Engineer: The target is a CHY-type domain-containing protein: MGWSNCGEDSAGRPIGYAFEATCDHQGCNSKINRGLSYACGDMHGETELGCERYFCEEHRHIAVEDGDRCISVCNGCAKELIESEEWLGCSEDCVLKRINDI

The starting antibody Fv, numbered sequentially along each chain (H: heavy, L: light), is: VH: QVQLVQSGAEVKKPGASVKVSCKAFGYNITQFALHWVRQAPGQGLEWVGWIFAGLDMTNYAQKFQGRVTMTRDTSISTAYMELSRLRSDDTAVYYCARIGDTERGLGIWGQGTMVTVSS VL: DIQMTQSPSSVSASVGDRVTIACRASESISSRLNWYQQRPGKAPQLLIYAASNLRSGVPSRFSGSGSGTDFTLTINSLQPEDFATYYCQQEYKWPRTFGGGTKLEIK

Predicted complex (target, then binder):
């Protein structure tokens, strides 16, 4: 069900694990590809939880709750979630989880 | 009950630094961002920045970028704000604050720390 | 940064009066506006969040309205304990910014 060899992002960059790339974190030179293992939010394209960029493990390690699983997002997306003030920190499987209404 | 308790008043000379503490009670400090807001005597409120202790992430107002540092020590449930190269117009009460449990605004405030900068 | 403009800067009113305080944002902030009350020598206290939602424990004589750029705080039947300074604050963008405050003096 992945986007392993199809399409382009909004900037015209190819999507899929066959396409070599450099980490999208400013100043980072780590070699990656444009597959789901490097995709912010574990999904191609911009989503509620992730952007359409690709990052090395160092810059995509923040685990965010998505349903019954955790997904990996970049520092920038994690910061946006924190700044929404709709997410709180936890020290379990995910490091960010949505604030439940009381 | 969630409570934020700040360190005591400080008197500093221009050019010095000050470090204000904010100790959290009744919740895990890593769960929420702590905001810092200041108020000069007779003036309005000014947002300084926030620290999210769980990930040691910060966001500072541009006016303070380069002079403010926010840190934490989660083992004692305490956040810190340090302001360097102090000048007389940094004289203010400095508050730490957090969103409320059921509200999105800043519902929980420390008592404030007066910082006076004078020669 | 989003500029928040409050008016008036001060107002004198009698117990029982209706008072309206205005807050204008320099760009649309949707309904992302909070109101705070600050009594002399005390930390601010949240009154209203998301433009119109009263915080639990806030008397019903307080109300907020507006969206976009224009917001109001209304106090119906002013009481002696309502003398304080009131601040609006946007939470639509970073940095968070406050209005300049409105000082309410009871005659």
């Amino acid at each position: 069900m992945g986007w392993s060899n199809c399409g382009e992002d909004s900037a015209g960059r190819p999507i899929g694990y066959a396409f070599e790339a450099t980490c999208d974190h400013q100043g980072c030179n780590s070699k990656i590809n444009r597959g789901l293992s490097y995709a912010c939010g574990d999904m191609h394209g911009e989503t509620e939880l992730g952007c359409e960029r690709y990052f090395c493990e160092e810059h995509r390690h923040i685990a965010v709750e998505d349903g019954d699983r955790c997904i990996s997002v970049c520092n920038g997306c994690a910061k946006e979630l924190i700044e929404s003030e709709e997410w709180l920190g936890c020290s379990e499987d995910c490091v960010l989880k949505r604030i439940n209404d009381i | 009950q969630v409570q934020l308790v700040q360190s005591g008043a400080e008197v500093k000379k221009p050019g010095a630094s000050v470090k204000v503490s904010c100790k959290a009670f009744g919740y895990n400090i890593t769960q929420f961002a702590l905001h810092w807001v200041r108020q000069a005597p007779g003036q309005g409120l000014e947002w300084v920045g926030w620290i999210f202790a769980g990930l040691d992430m910060t966001n500072y107002a541009q006016k303070f970028q380069g002079r403010v540092t926010m840190t934490r020590d989660t083992s004692i449930s305490t956040a810190y704000m340090e302001l360097s190269r102090l000048r007389s117009d940094d004289t203010a009460v400095y508050y730490c604050a957090r969103i409320g449990d059921t509200e999105r605004g800043l519902g929980i405030w420390g008592q404030g720390t007066m910082v006076t900068v004078s020669s | 940064d989003i500029q928040m403009t409050q008016s008036p800067s001060s107002v004198s009113a009698s117990v029982g009066d209706r008072v309206t305080i205005a807050c204008r944002a320099s760009e649309s902030i949707s309904s992302r506006l909070n109101w705070y009350q600050q009594r002399p020598g005390k930390a601010p206290q949240l009154l209203i969040y998301a433009a119109s939602n009263l915080r639990s424990g806030v008397p019903s004589r307080f109300s907020g309205s507006g969206s976009g750029t224009d917001f109001t705080l209304t106090i119906n039947s002013l009481q002696p304990e309502d003398f304080a300074t009131y601040y609006c604050q946007q939470e639509y963008k970073w940095p968070r910014t406050f209005g300049g405050g409105t000082k309410l003096e009871i005659k």

Analyst: Every complex here is a model, and every binding outcome is predicted from it rather than measured.

Engineer: What does H:M57G/H:T58Y/H:N59D do in CDR-H2?

Analyst: It ranks far lower than the start. In the parent, H:M57 lies against target N75 and K79, H:T58 grazes K79, and H:N59 hydrogen-bonds to target E83. The mutant has no reliable pose. Lost packing and an acid facing E83 are plausible causes, but the substitutions cannot be separated.

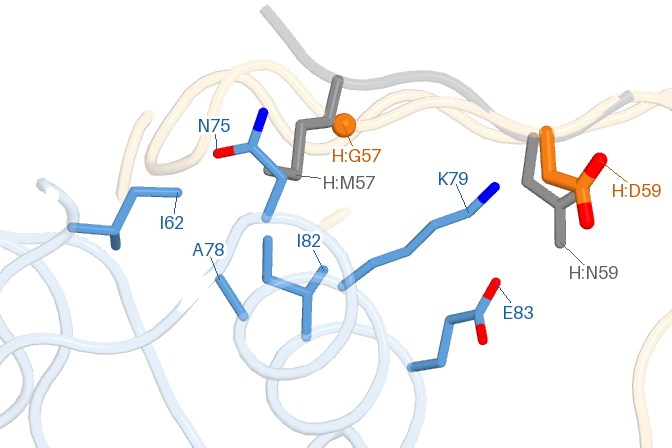
H:M57G/H:N59D laid onto the parent's pose near target N75, K79 and E83, with old side chains gray, new ones orange and target residues blue. These views use one predicted model apiece and draw its polar contacts as dashes; the text counts only contacts that most of the models share.

Engineer: And H:T30Y/H:F52L?

Analyst: Predicted affinity decreases sharply. H:T30 in CDR-H1 only brushes target G89, whereas H:F52 in CDR-H2 rests on target I82, G89 and L96. The mutant's placement is uncertain; losing the ring is the likelier cause, though the tyrosine may contribute.

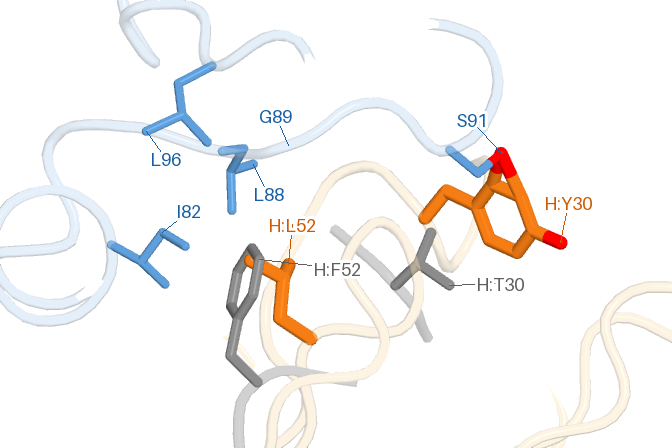
H:T30Y/H:F52L with target I82, G89 and L96.

Engineer: What about H:F52N/H:R104K?

Analyst: It scores far below the parent, with no dependable pose. H:R104 in CDR-H3 only skims target E85 and E86, so suspicion falls mainly on a polar amide replacing the ring at a hydrophobic patch.

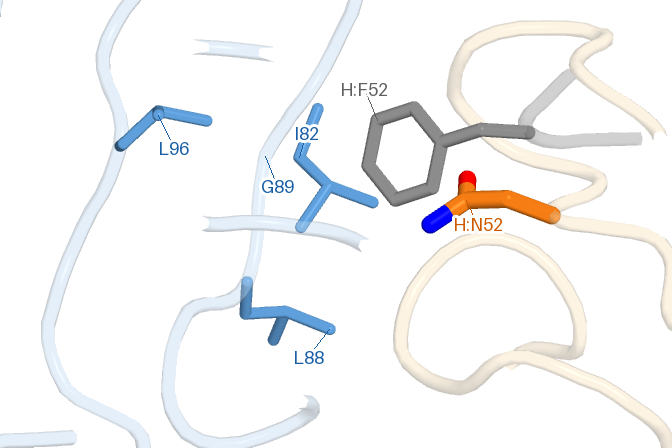
H:F52N with target I82, G89 and L96.

Engineer: How does H:M57W fare?

Analyst: It ranks about level, so the parent stays. Tryptophan keeps methionine's contacts with target N75 and K79 and adds I62, A78 and I82. However, H:W50 loses target K79, H:F52 loses G89 and H:L55 loses I62, which may offset the gain.

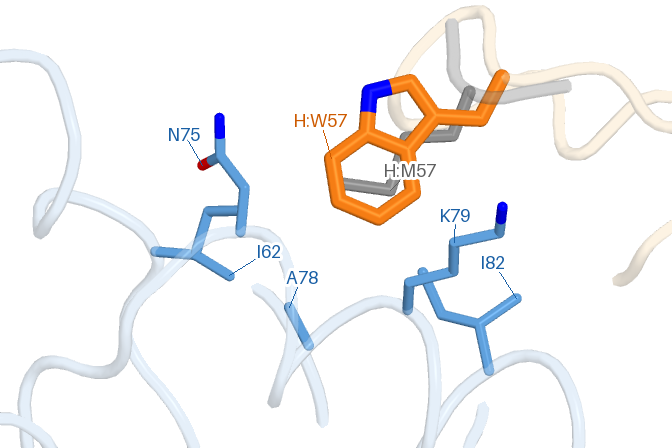
H:M57W with target I62, N75, A78, K79 and I82.

Engineer: And H:F52I alone?

Analyst: Computed binding goes down steeply, and no convincing pose emerges. Isoleucine is still hydrophobic, so the surface around target I82, G89 and L96 seems to need the reach and flatness of phenylalanine.

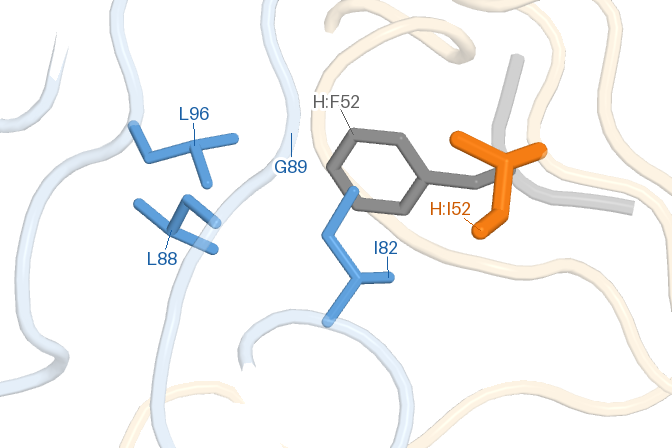
H:F52I beside target I82, G89 and L96.

Engineer: What happens with H:F52S/H:D101T?

Analyst: The mutant ranks far lower and cannot be placed reliably. H:D101 in CDR-H3 hardly reaches target I102, so the probable problem is that small, polar serine cannot cover the patch under H:F52.

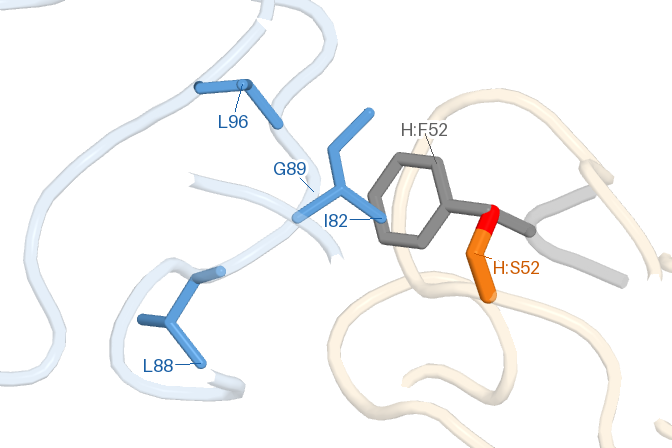
H:F52S with target I82, G89 and L96.

Engineer: What about H:L55Y in CDR-H2?

Analyst: Predicted affinity decreases. The leucine nestles among target I62, V95 and L96. Tyrosine may be too bulky for that spot, although there is no trustworthy pose to confirm it.

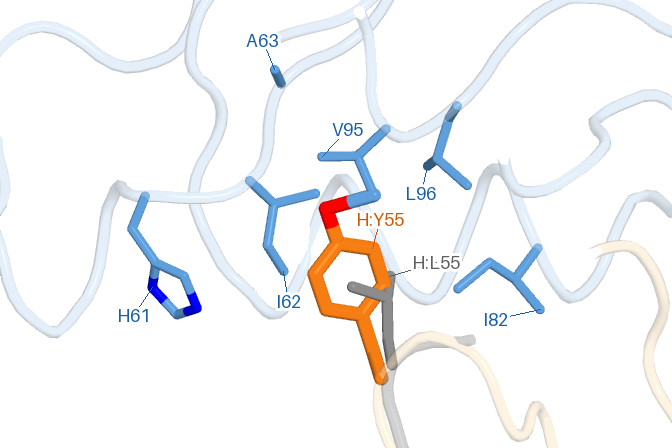
H:L55Y with target I62, V95 and L96.

Engineer: And H:L55N?

Analyst: That scores far below the parent, again without a settled pose. Asparagine is about leucine's size but polar. Together with tyrosine's smaller loss, this suggests that hydrophobic character matters most here, and shape next.

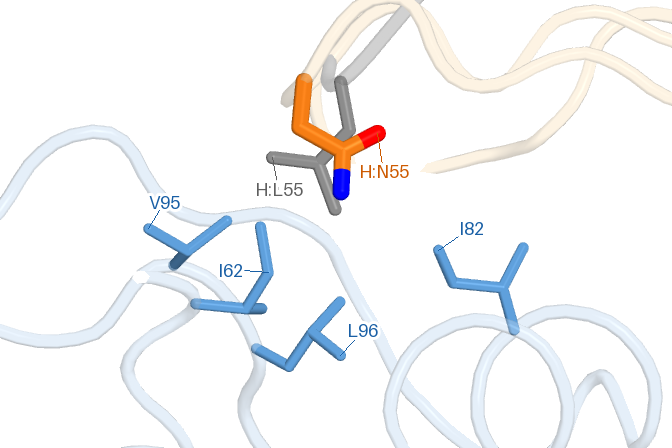
H:L55N with target I62, V95 and L96.

Engineer: How does H:D101I/L:R32Y/L:N53S compare?

Analyst: It ranks higher and becomes the parent. H:I101 grazes target I99 as well as I102, which the aspartate already brushes. The light-chain positions, in CDR-L1 and CDR-L2, make no lasting target contact before or after. The contacts do not explain the gain, and no single substitution can take the credit.

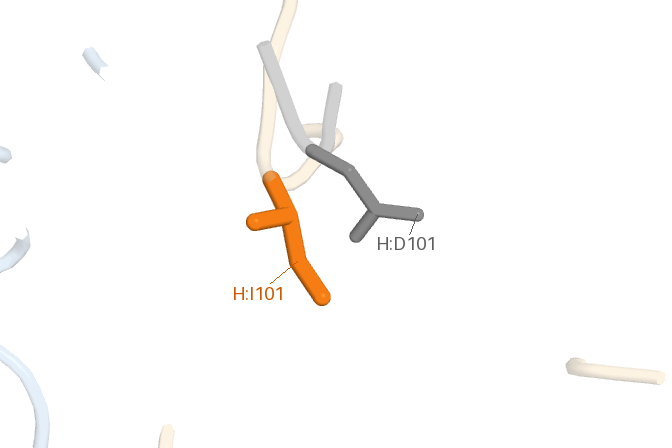
H:D101I, with no target residue near enough to draw.

Engineer: On that parent, what does H:F52I/L:R96K do?

Analyst: Computed binding goes far down, with no credible pose. H:F52I is already damaging alone. L:R96 in CDR-L3 forms a salt bridge with target E85; lysine keeps the charge with less reach, but its own effect is hidden here.

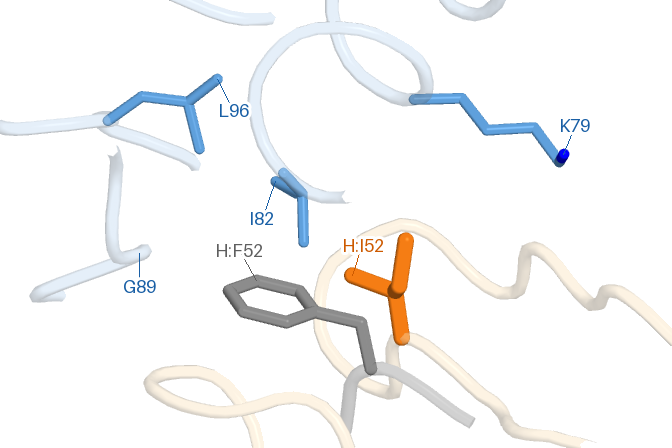
H:F52I with target K79, I82, G89 and L96.

Engineer: And H:F52V/H:M57A/L:W94N?

Analyst: It ranks far lower. The side chains all shrink: H:F52 over the hydrophobic patch, H:M57 along the target helix at N75 and K79, and L:W94 of CDR-L3 against target E83. Lost packing is a reasonable inference, though the pose is unresolved and the blame cannot be divided.

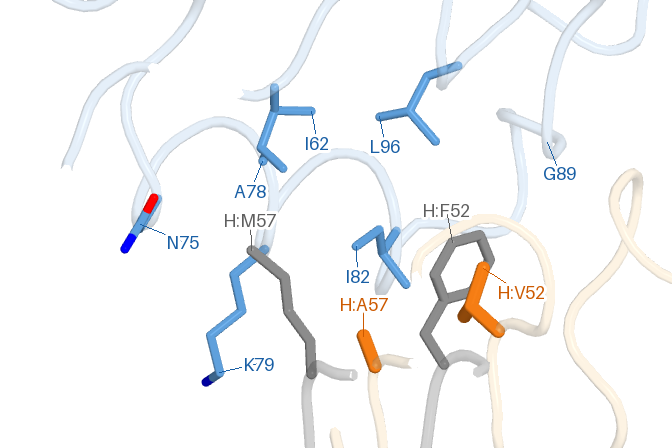
H:F52V/H:M57A with target N75, K79, I82, G89 and L96.

Engineer: What about H:W50R/L:R96K?

Analyst: Predicted affinity decreases greatly, and the mutant has no clear placement. H:W50 in CDR-H2 lies across target K79, I82 and E83. Arginine would trade that aromatic face for a positive charge near K79, while the lysine may disturb the bridge to target E85. Either could be responsible.

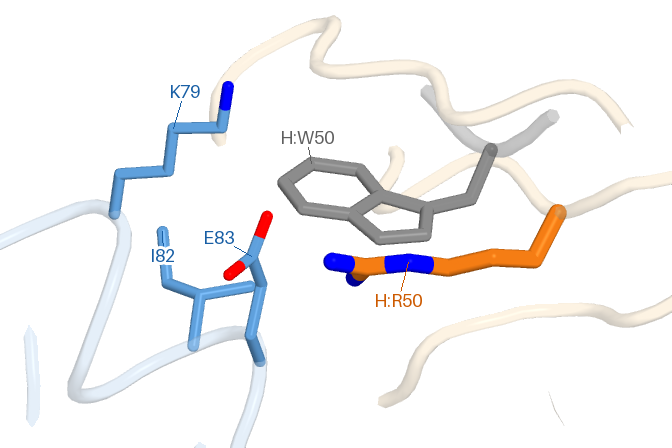
H:W50R with target K79, I82 and E83.

Engineer: How does H:F32P in CDR-H1 fare?

Analyst: It scores below the parent. Phenylalanine sits against target L88, which proline scarcely reaches. That lost contact probably matters, and proline may also constrain the loop.

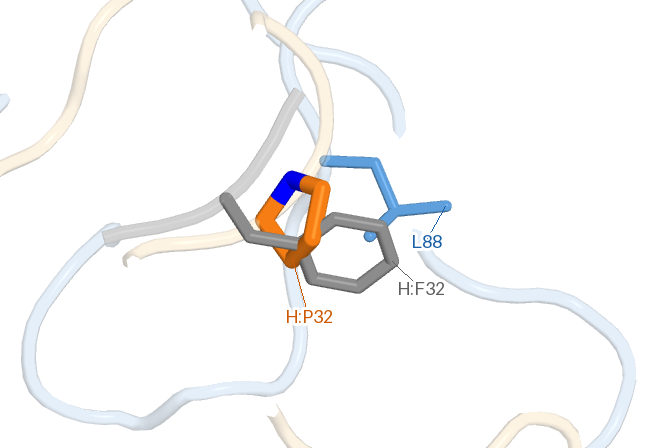
H:F32P beside target L88.

Engineer: And next door, H:A33L?

Analyst: Computed binding goes up, and this mutant becomes the parent. Alanine has no consistent target contact, while leucine reaches target I82 and E85. It appears to fill spare room at the end of the helix with nonpolar surface.

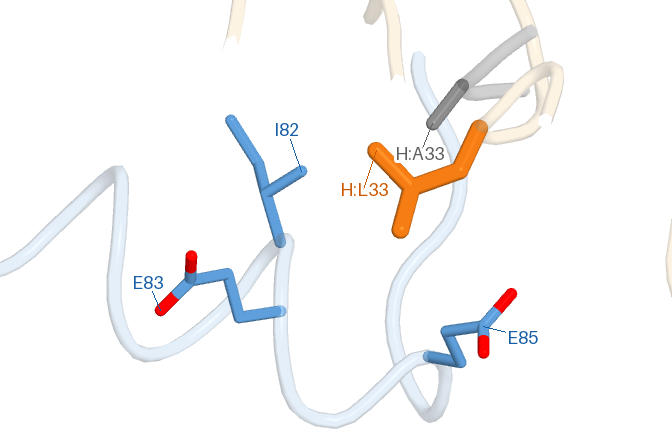
H:A33L with target I82, E83 and E85.

Engineer: What does H:L33Q do there?

Analyst: It ranks far lower. Glutamine still touches target I82 and hydrogen-bonds to its backbone, but the packing against E85 is gone. The new bond apparently does not repay the cost of burying a polar amide.

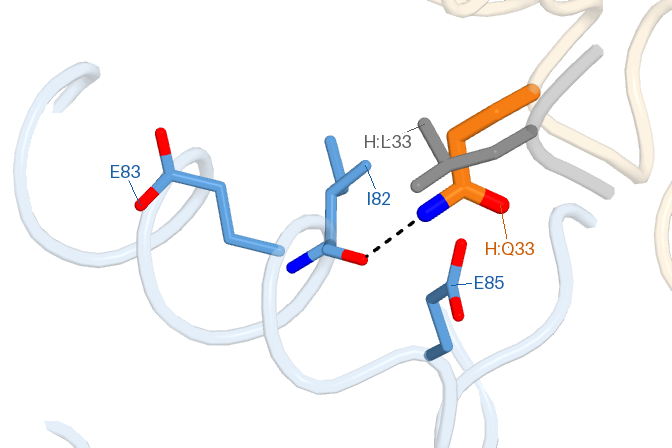
H:L33Q with target I82, E83 and E85.

Engineer: What about H:F52R?

Analyst: Predicted affinity decreases sharply, with no reliable pose. Arginine has length, but a flexible, charged side chain is presumably a poor substitute for the ring against target I82, G89 and L96.

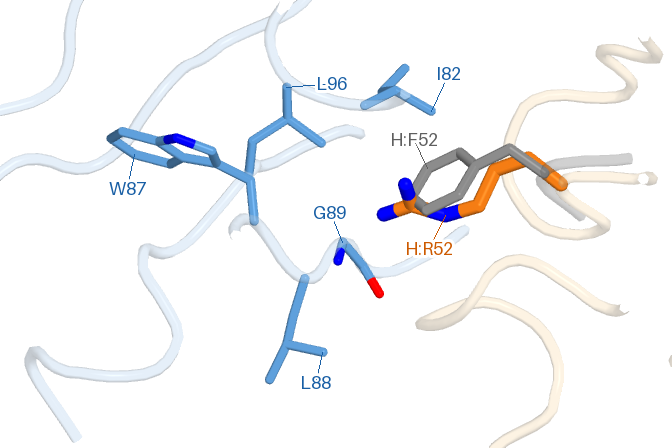
H:F52R with target I82, G89 and L96.

Engineer: And H:L33D?

Analyst: It is a far poorer predicted binder. Its pose is uncertain, but aspartate would give up leucine's packing against target I82 and E85 and bring a negative charge close to that glutamate.

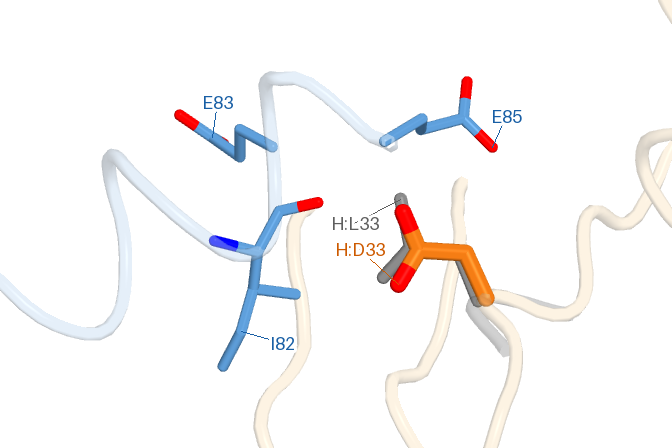
H:L33D laid onto the parent's pose near target I82, E83 and E85.

Engineer: How does H:M57W/H:I101D compare?

Analyst: It scores above the parent and is kept. Tryptophan again extends the contact from target N75 and K79 to I62, A78 and I82, while H:W50 loses K79 and I82 and H:L55 loses I62. The restored H:D101 brushes target I102, where the isoleucine brushes I99. Since H:M57W alone is neutral in the starting design, its value may depend on its surroundings, perhaps H:L33, but the reversion could also contribute.

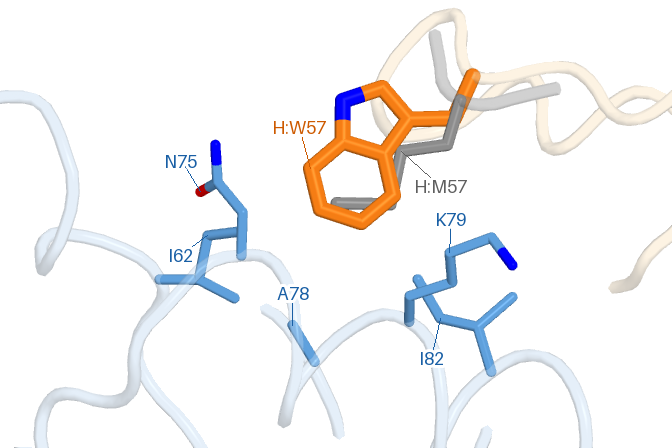
H:M57W with target I62, N75, A78, K79 and I82.

Engineer: Which design ranks highest overall?

Analyst: That one, which differs from the start by H:A33L/H:M57W/L:R32Y/L:N53S. It ranks far higher than the start, and its predicted interface is moderately confident. Its sequence is: VH: QVQLVQSGAEVKKPGASVKVSCKAFGYNITQFLLHWVRQAPGQGLEWVGWIFAGLDWTNYAQKFQGRVTMTRDTSISTAYMELSRLRSDDTAVYYCARIGDTERGLGIWGQGTMVTVSS VL: DIQMTQSPSSVSASVGDRVTIACRASESISSYLNWYQQRPGKAPQLLIYAASSLRSGVPSRFSGSGSGTDFTLTINSLQPEDFATYYCQQEYKWPRTFGGGTKLEIK

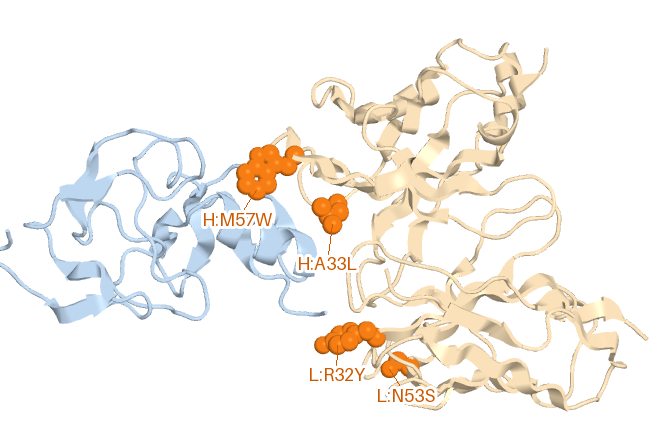
The whole final complex, with the target pale blue, the binder pale orange and side chains that differ from the start as orange spheres.

Engineer: So what does this target want from a binder?

Analyst: The predictions favor well-fitted hydrophobic cover around target I82. That means phenylalanine at H:52, where every mutant that replaces it ranks far lower, and leucine at H:33. Nearby, they favor leucine at H:55 against target V95, phenylalanine at H:32 against target L88, and a large nonpolar side chain at H:57, methionine or tryptophan, along the helix.

The target's acidic residues have their own partners in the final model. Target E83 takes hydrogen bonds from H:W50 and H:N59 and lies against L:W94. Target E85 has a salt bridge with L:R96, a hydrogen bond with H:H35 and packing from H:I99. H:R104 hydrogen-bonds to the backbone of target S84 and E85, and H:Q31 pairs its backbone with target G89. None of these binder residues is varied alone, so their individual weight is unknown.

The predictions disfavor polar or charged side chains at H:33, H:52 and H:55, aliphatic stand-ins for H:F52, tyrosine at H:55 and proline at H:32. They also suggest judging any added contact together with what its neighbors lose.